The target was an HMA domain-containing protein from Cyanobacteriota.

Target sequence: MSLQLKVPKLACAACVNTVTKAIRSVDTTAKVEADPKTKIVRIDTQREEAEIKAAIASVGYPAA

Starting minibinder sequence: SNLSPEEQAELERIKREIRKMKGLSEEMKDLMVAQAEHLGDARLRRALLRRLKEEGARGAVRLLKENRKRLSQPAKDILESMKKLVARQ

All structures and effects described here were computed predictions, with nothing measured in a laboratory.

## Trial 1: G40E

The substitution G40E was predicted to boost binding over the starting design and was carried forward. Position 40 lay in a binder loop, where neither glycine nor glutamate kept up contact with the target, so contacts did not explain the gain. Replacing a flexible glycine may have steadied the loop.

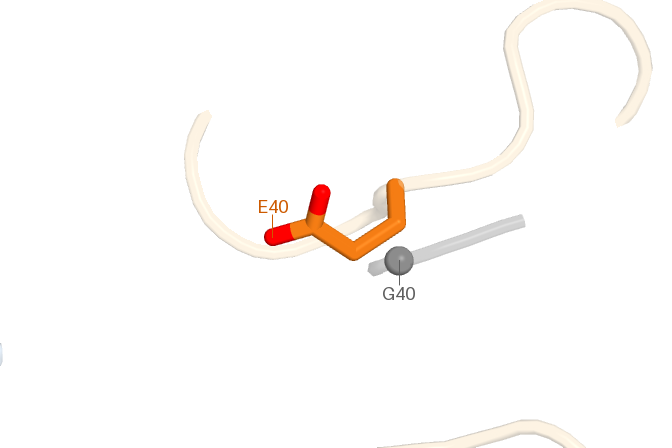
Close-up of G40E, with the old side chain in gray and the new one in orange; target residues, blue in close-ups, are too distant to appear here. Each close-up shows one of several predicted models, with close polar atoms joined by dashes; some don't hold up in repeat predictions, and the text doesn't count them.

## Trial 2: A34L

A34L, in the binder's helix 2, sharply diminished predicted binding relative to the best design so far and was dropped. Alanine had only grazed the target's Ala11, whereas leucine rested against it. The added contact evidently did not pay, perhaps because the space between helix 2 and this target loop was too narrow to take leucine without strain.

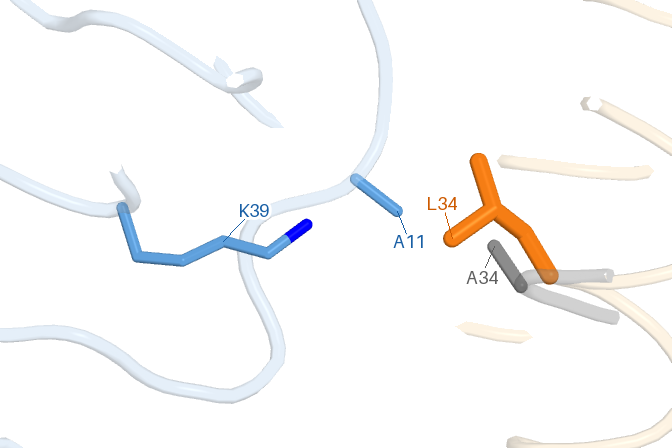
A34L shown with the target's Ala11 and Lys39.

## Trial 3: Q73W

With Q73W, in the binder's helix 5, binding was predicted to diminish greatly, and glutamine was retained. It had made light contact with the target's Val59 and Tyr61. The tryptophan variant could not be placed reliably, which left no new contacts to interpret. The large, rigid indole ring may have been hard to accommodate there.

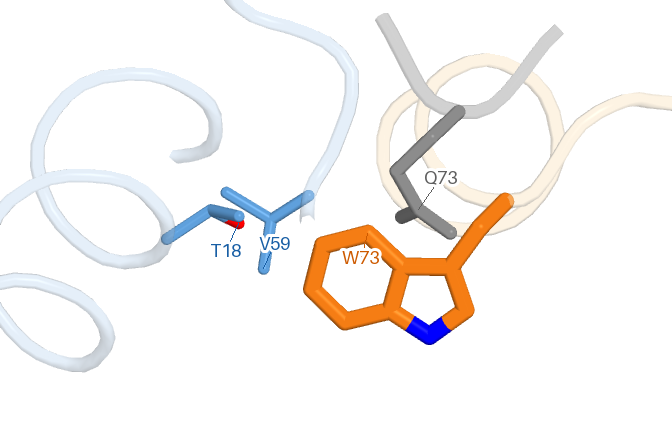
Q73W shown with the target's Thr18 and Val59.

## Trial 4: E80L

E80L, farther along helix 5, boosted predicted binding and joined G40E in the best design so far. Glutamate had hardly reached the target's Ala14, while leucine settled against it. Alanine's methyl side chain offers nothing to a carboxylate but suits a nonpolar neighbour, so the gain probably came from a better hydrophobic match.

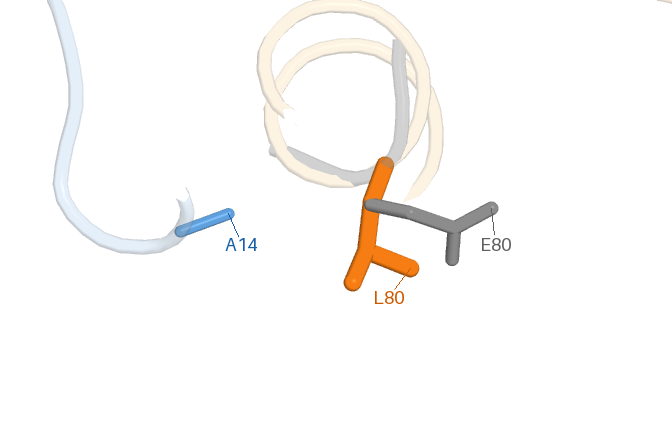
E80L beside the target's Ala14.

## Trial 5: Q73N

Predicted binding was essentially unchanged by Q73N, which was not kept. The binder's Gln73 had brushed the target's Thr18, Val59 and Tyr61, and the shorter asparagine formed a hydrogen bond to the backbone of Val59. Polar groups must give up bonds to water in order to pair with each other, which may be why the new bond brought no net benefit.

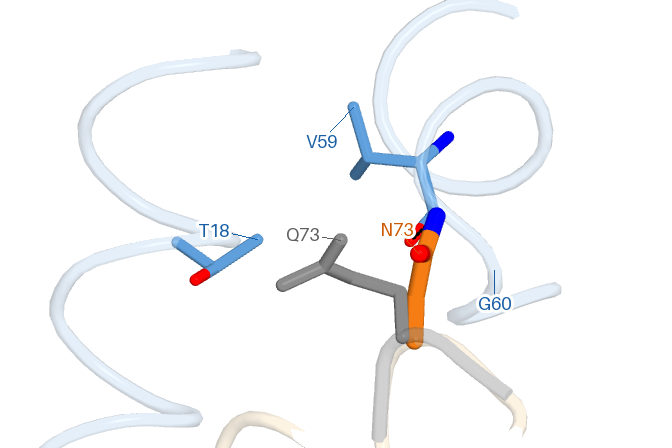
Q73N with the target's Thr18, Val59 and Gly60.

## Trial 6: L31V

The helix 2 substitution L31V was predicted to diminish binding, so the binder kept Leu31. Leucine had just reached the target's Cys12, and valine had no lasting contact with the target. That light touch may have been useful. Valine also branches close to the backbone and favors helices less than leucine does, so part of the cost could have arisen within the binder.

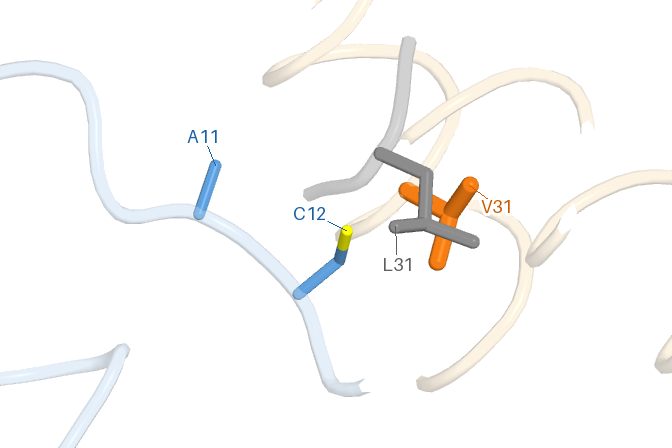
L31V shown with the target's Ala11 and Cys12.

## Trial 7: P74I and I78Y

Made together in helix 5, P74I and I78Y greatly diminished predicted binding, and both were discarded. The binder's Pro74 had lain against the target's Lys9 and Tyr61, and isoleucine kept those contacts while adding Gly60. The binder's Ile78 had rested on the target's Ala11; tyrosine extended this to Cys12 and Cys15 and formed a hydrogen bond to the backbone of Lys9.

Meanwhile, the binder's His38 lost its own hydrogen bond to the Lys9 backbone. The bulkier pair may have gained contacts at the expense of a better arrangement, although the effect could not be assigned to either substitution alone.

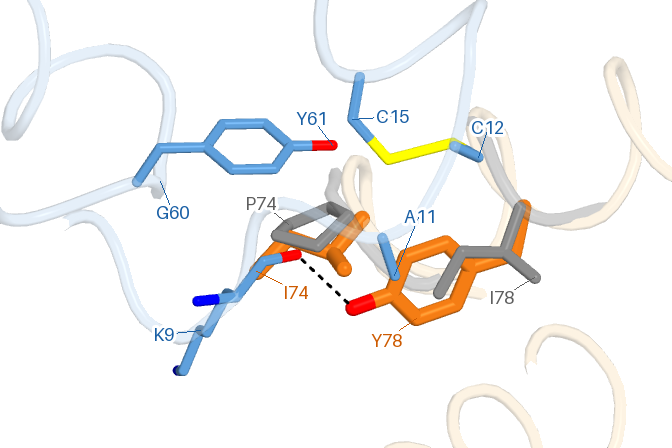
P74I and I78Y among the target's Lys9, Ala11, Cys12, Cys15, Gly60 and Tyr61.

## Trial 8: L31I and P74S

The pair L31I and P74S was predicted to diminish binding severely and was not adopted. Isoleucine at binder position 31 lost the faint contact with the target's Cys12, as valine had. Serine at position 74 stayed against the target's Tyr61 but no longer met Lys9. A small polar side chain was plausibly a poor replacement for proline's nonpolar ring, but each substitution removed contact, and their shares of the loss remained unknown.

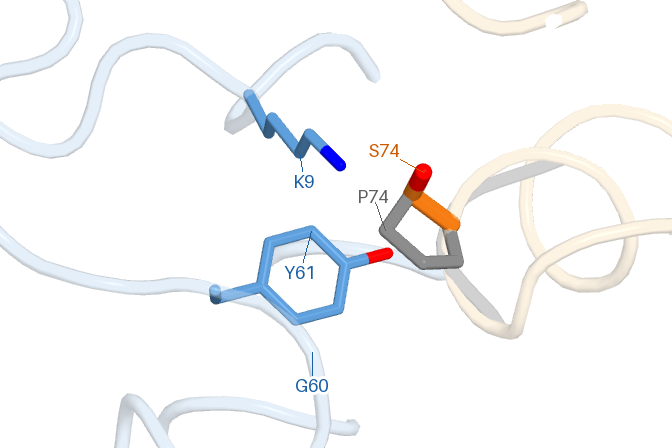
P74S with the target's Lys9, Gly60 and Tyr61.

## Trial 9: D77L

After D77L in helix 5, predicted binding diminished steeply, and the best design so far kept its aspartate. The binder's Asp77 had nestled against the target's Ala14 and Cys15 while forming hydrogen bonds with Thr18 and Tyr61. With leucine, no dependable bound arrangement emerged. Leucine has a similar branched shape but cannot accept hydrogen bonds from threonine or tyrosine hydroxyls, suggesting that these polar links helped fix the binder in place.

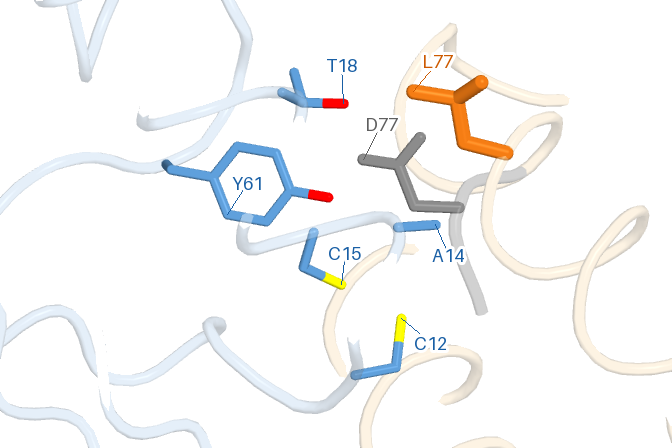
D77L shown with the target's Cys12, Ala14, Cys15, Thr18 and Tyr61.

## Trial 10: I78V and L85A

Together, the helix 5 substitutions I78V and L85A were predicted to boost binding, and both were carried forward alongside G40E and E80L. The binder's Ile78 had pressed against the target's Ala11, whereas the smaller valine only skimmed Cys12 and Cys15. Position 85 had no persistent target contact as either leucine or alanine.

Less bulk may have let the helix seat more comfortably. The contacts gave no clear explanation, however, and neither substitution was tested alone.

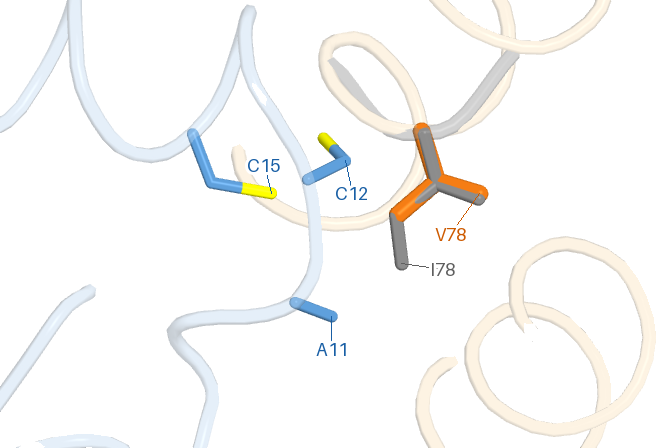
I78V near the target's Ala11, Cys12 and Cys15.

## Trial 11: A42S

A42S, in the binder's helix 3, left predicted binding about level with the best design so far and was set aside. Neither alanine nor serine engaged the target consistently, in keeping with a modest change outside the contact surface.

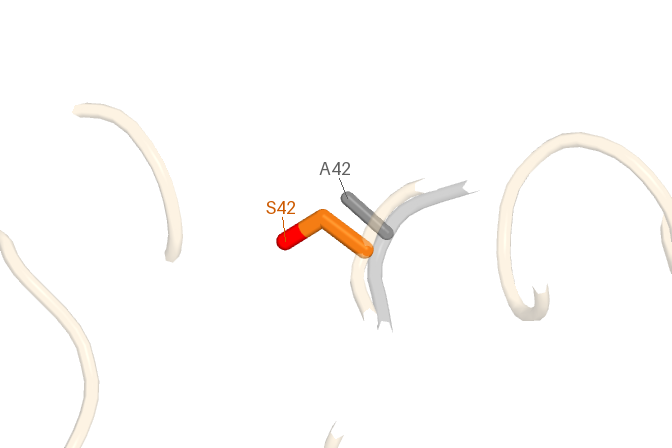
Close-up of A42S, with no target residue near enough to be drawn.

## Trial 12: Q73M

Q73M made no appreciable difference to predicted binding, so the binder's Gln73 stayed. Methionine leaned on the target's Val59, replacing glutamine's glancing contacts with Thr18, Val59 and Tyr61. Neither this nonpolar contact nor asparagine's earlier hydrogen bond had helped. Taken with the tryptophan result, this suggested a position that contributed little but had limited tolerance for bulk.

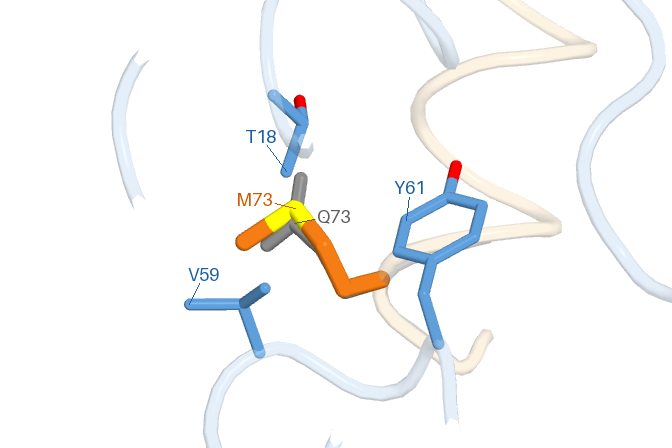
Q73M with the target's Thr18, Val59 and Tyr61.

## Trial 13: Q73L and P74F

Combining Q73L with P74F was predicted to diminish binding by a wide margin, and neither was kept. The binder's Leu73 sat against the target's Val59. At position 74, proline had met the target's Lys9, Gly60 and Tyr61, while phenylalanine gave up Gly60 and added Ala11 and Cys15.

As in trial 7, the binder's His38 lost its hydrogen bond to the target's Lys9 backbone. Both trials enlarged residue 74, which pointed to crowding there as a possible cause, though each included another substitution.

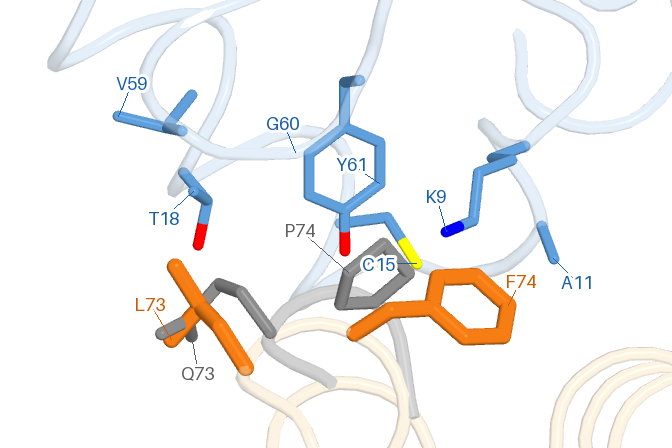
Q73L and P74F among the target's Lys9, Ala11, Cys15, Thr18, Val59, Gly60 and Tyr61.

## Trial 14: S81F

S81F, in helix 5, strongly diminished predicted binding and was rejected. The binder's Ser81 had fitted against the target's Cys12 and formed a hydrogen bond to the backbone of Ala14. Phenylalanine contacted Cys12 and Ala13 but had no hydroxyl to preserve that bond, and the binder's Leu80 also lost contact with Ala14. The ring probably held this part of the helix away from the target.

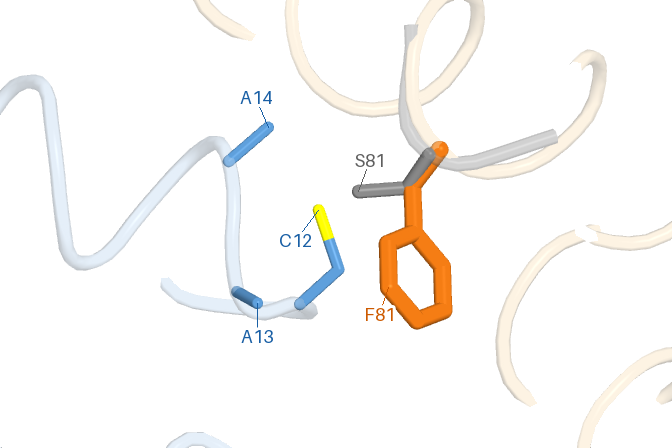
S81F beside the target's Cys12, Ala13 and Ala14.

## Trial 15: D30N

With D30N in helix 2, predicted binding held steady, and the substitution was not carried forward. The binder's Asp30 had formed a salt bridge with the target's Lys37, whereas neutral asparagine maintained no target contact. The charge pair apparently added little, as is common when water competes for both partners.

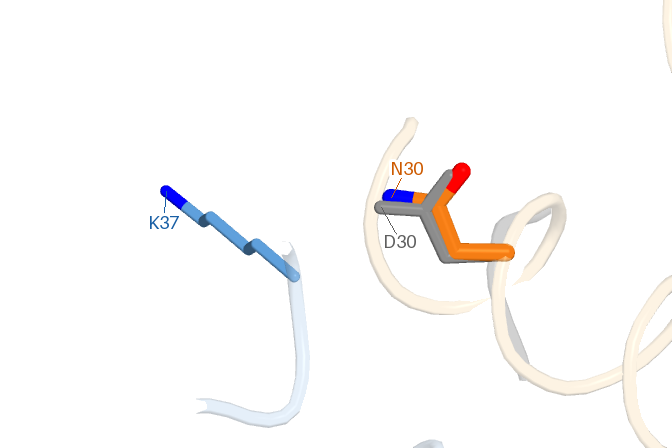
D30N shown with the target's Lys37.

## Trial 16: D30G

D30G was likewise predicted to leave binding much the same, and aspartate remained. Removing the side chain abolished the salt bridge to the target's Lys37 and put no contact in its place. This supported the inference that the bridge was dispensable.

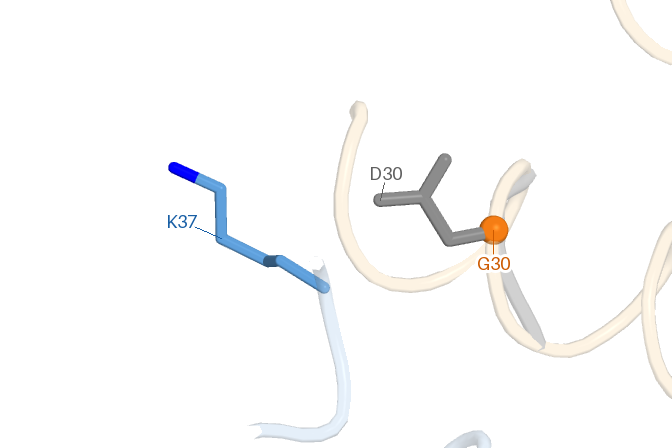
D30G shown with the target's Lys37.

## The overall best design

The best design overall emerged from trial 10 and carried G40E, I78V, E80L and L85A. Together these substitutions were predicted to boost binding greatly over the start, and the interface was modelled with confidence.

Final sequence: SNLSPEEQAELERIKREIRKMKGLSEEMKDLMVAQAEHLEDARLRRALLRRLKEEGARGAVRLLKENRKRLSQPAKDVLLSMKKAVARQ

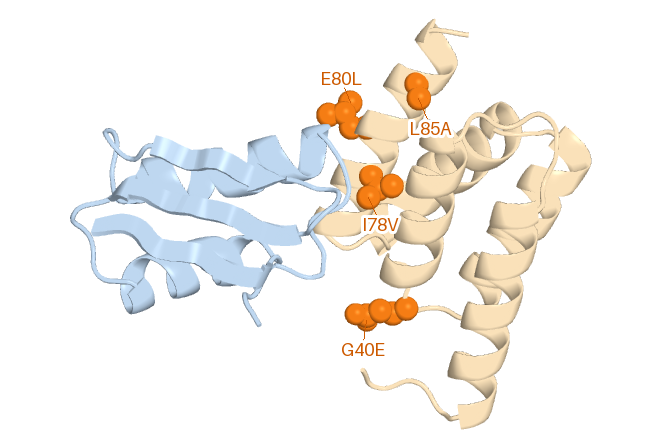
The whole final complex, with the target in pale blue, the binder in pale orange and the side chains that differ from the start as orange spheres.

## What the predictions favored

The predictions favored a binder that laid helix 5 closely against the target, with the interface carried by Pro74, Asp77, Leu80 and Ser81 and supported by His38 from helix 2. Position 77 called for a hydrogen bond acceptor facing the target's Thr18 and Tyr61, and position 80 for a nonpolar side chain against the target's Ala14. Position 81 suited a small polar residue able to reach the backbone of that alanine. Compact proline appeared to suit position 74, against the target's Lys9, Gly60 and Tyr61, although it was only ever replaced alongside another residue.

Elsewhere in the binder, the predictions preferred a small alanine at 34, leucine at 31, glutamate at 40, and the pairing of Val78 with Ala85. Binder positions 30 and 42 were indifferent to the changes tried, and 73 accepted an amide or methionine.

The changes to avoid were added bulk at 34, large aromatic rings at 73 or 81, a nonpolar replacement for Asp77, and bulky combinations around 74 and 78 that cost the binder's His38 its bond to the target's Lys9. Additional contact alone was a poor guide to predicted binding, which was best served by compact side chains that left the hydrogen bonds of His38, Asp77 and Ser81 intact.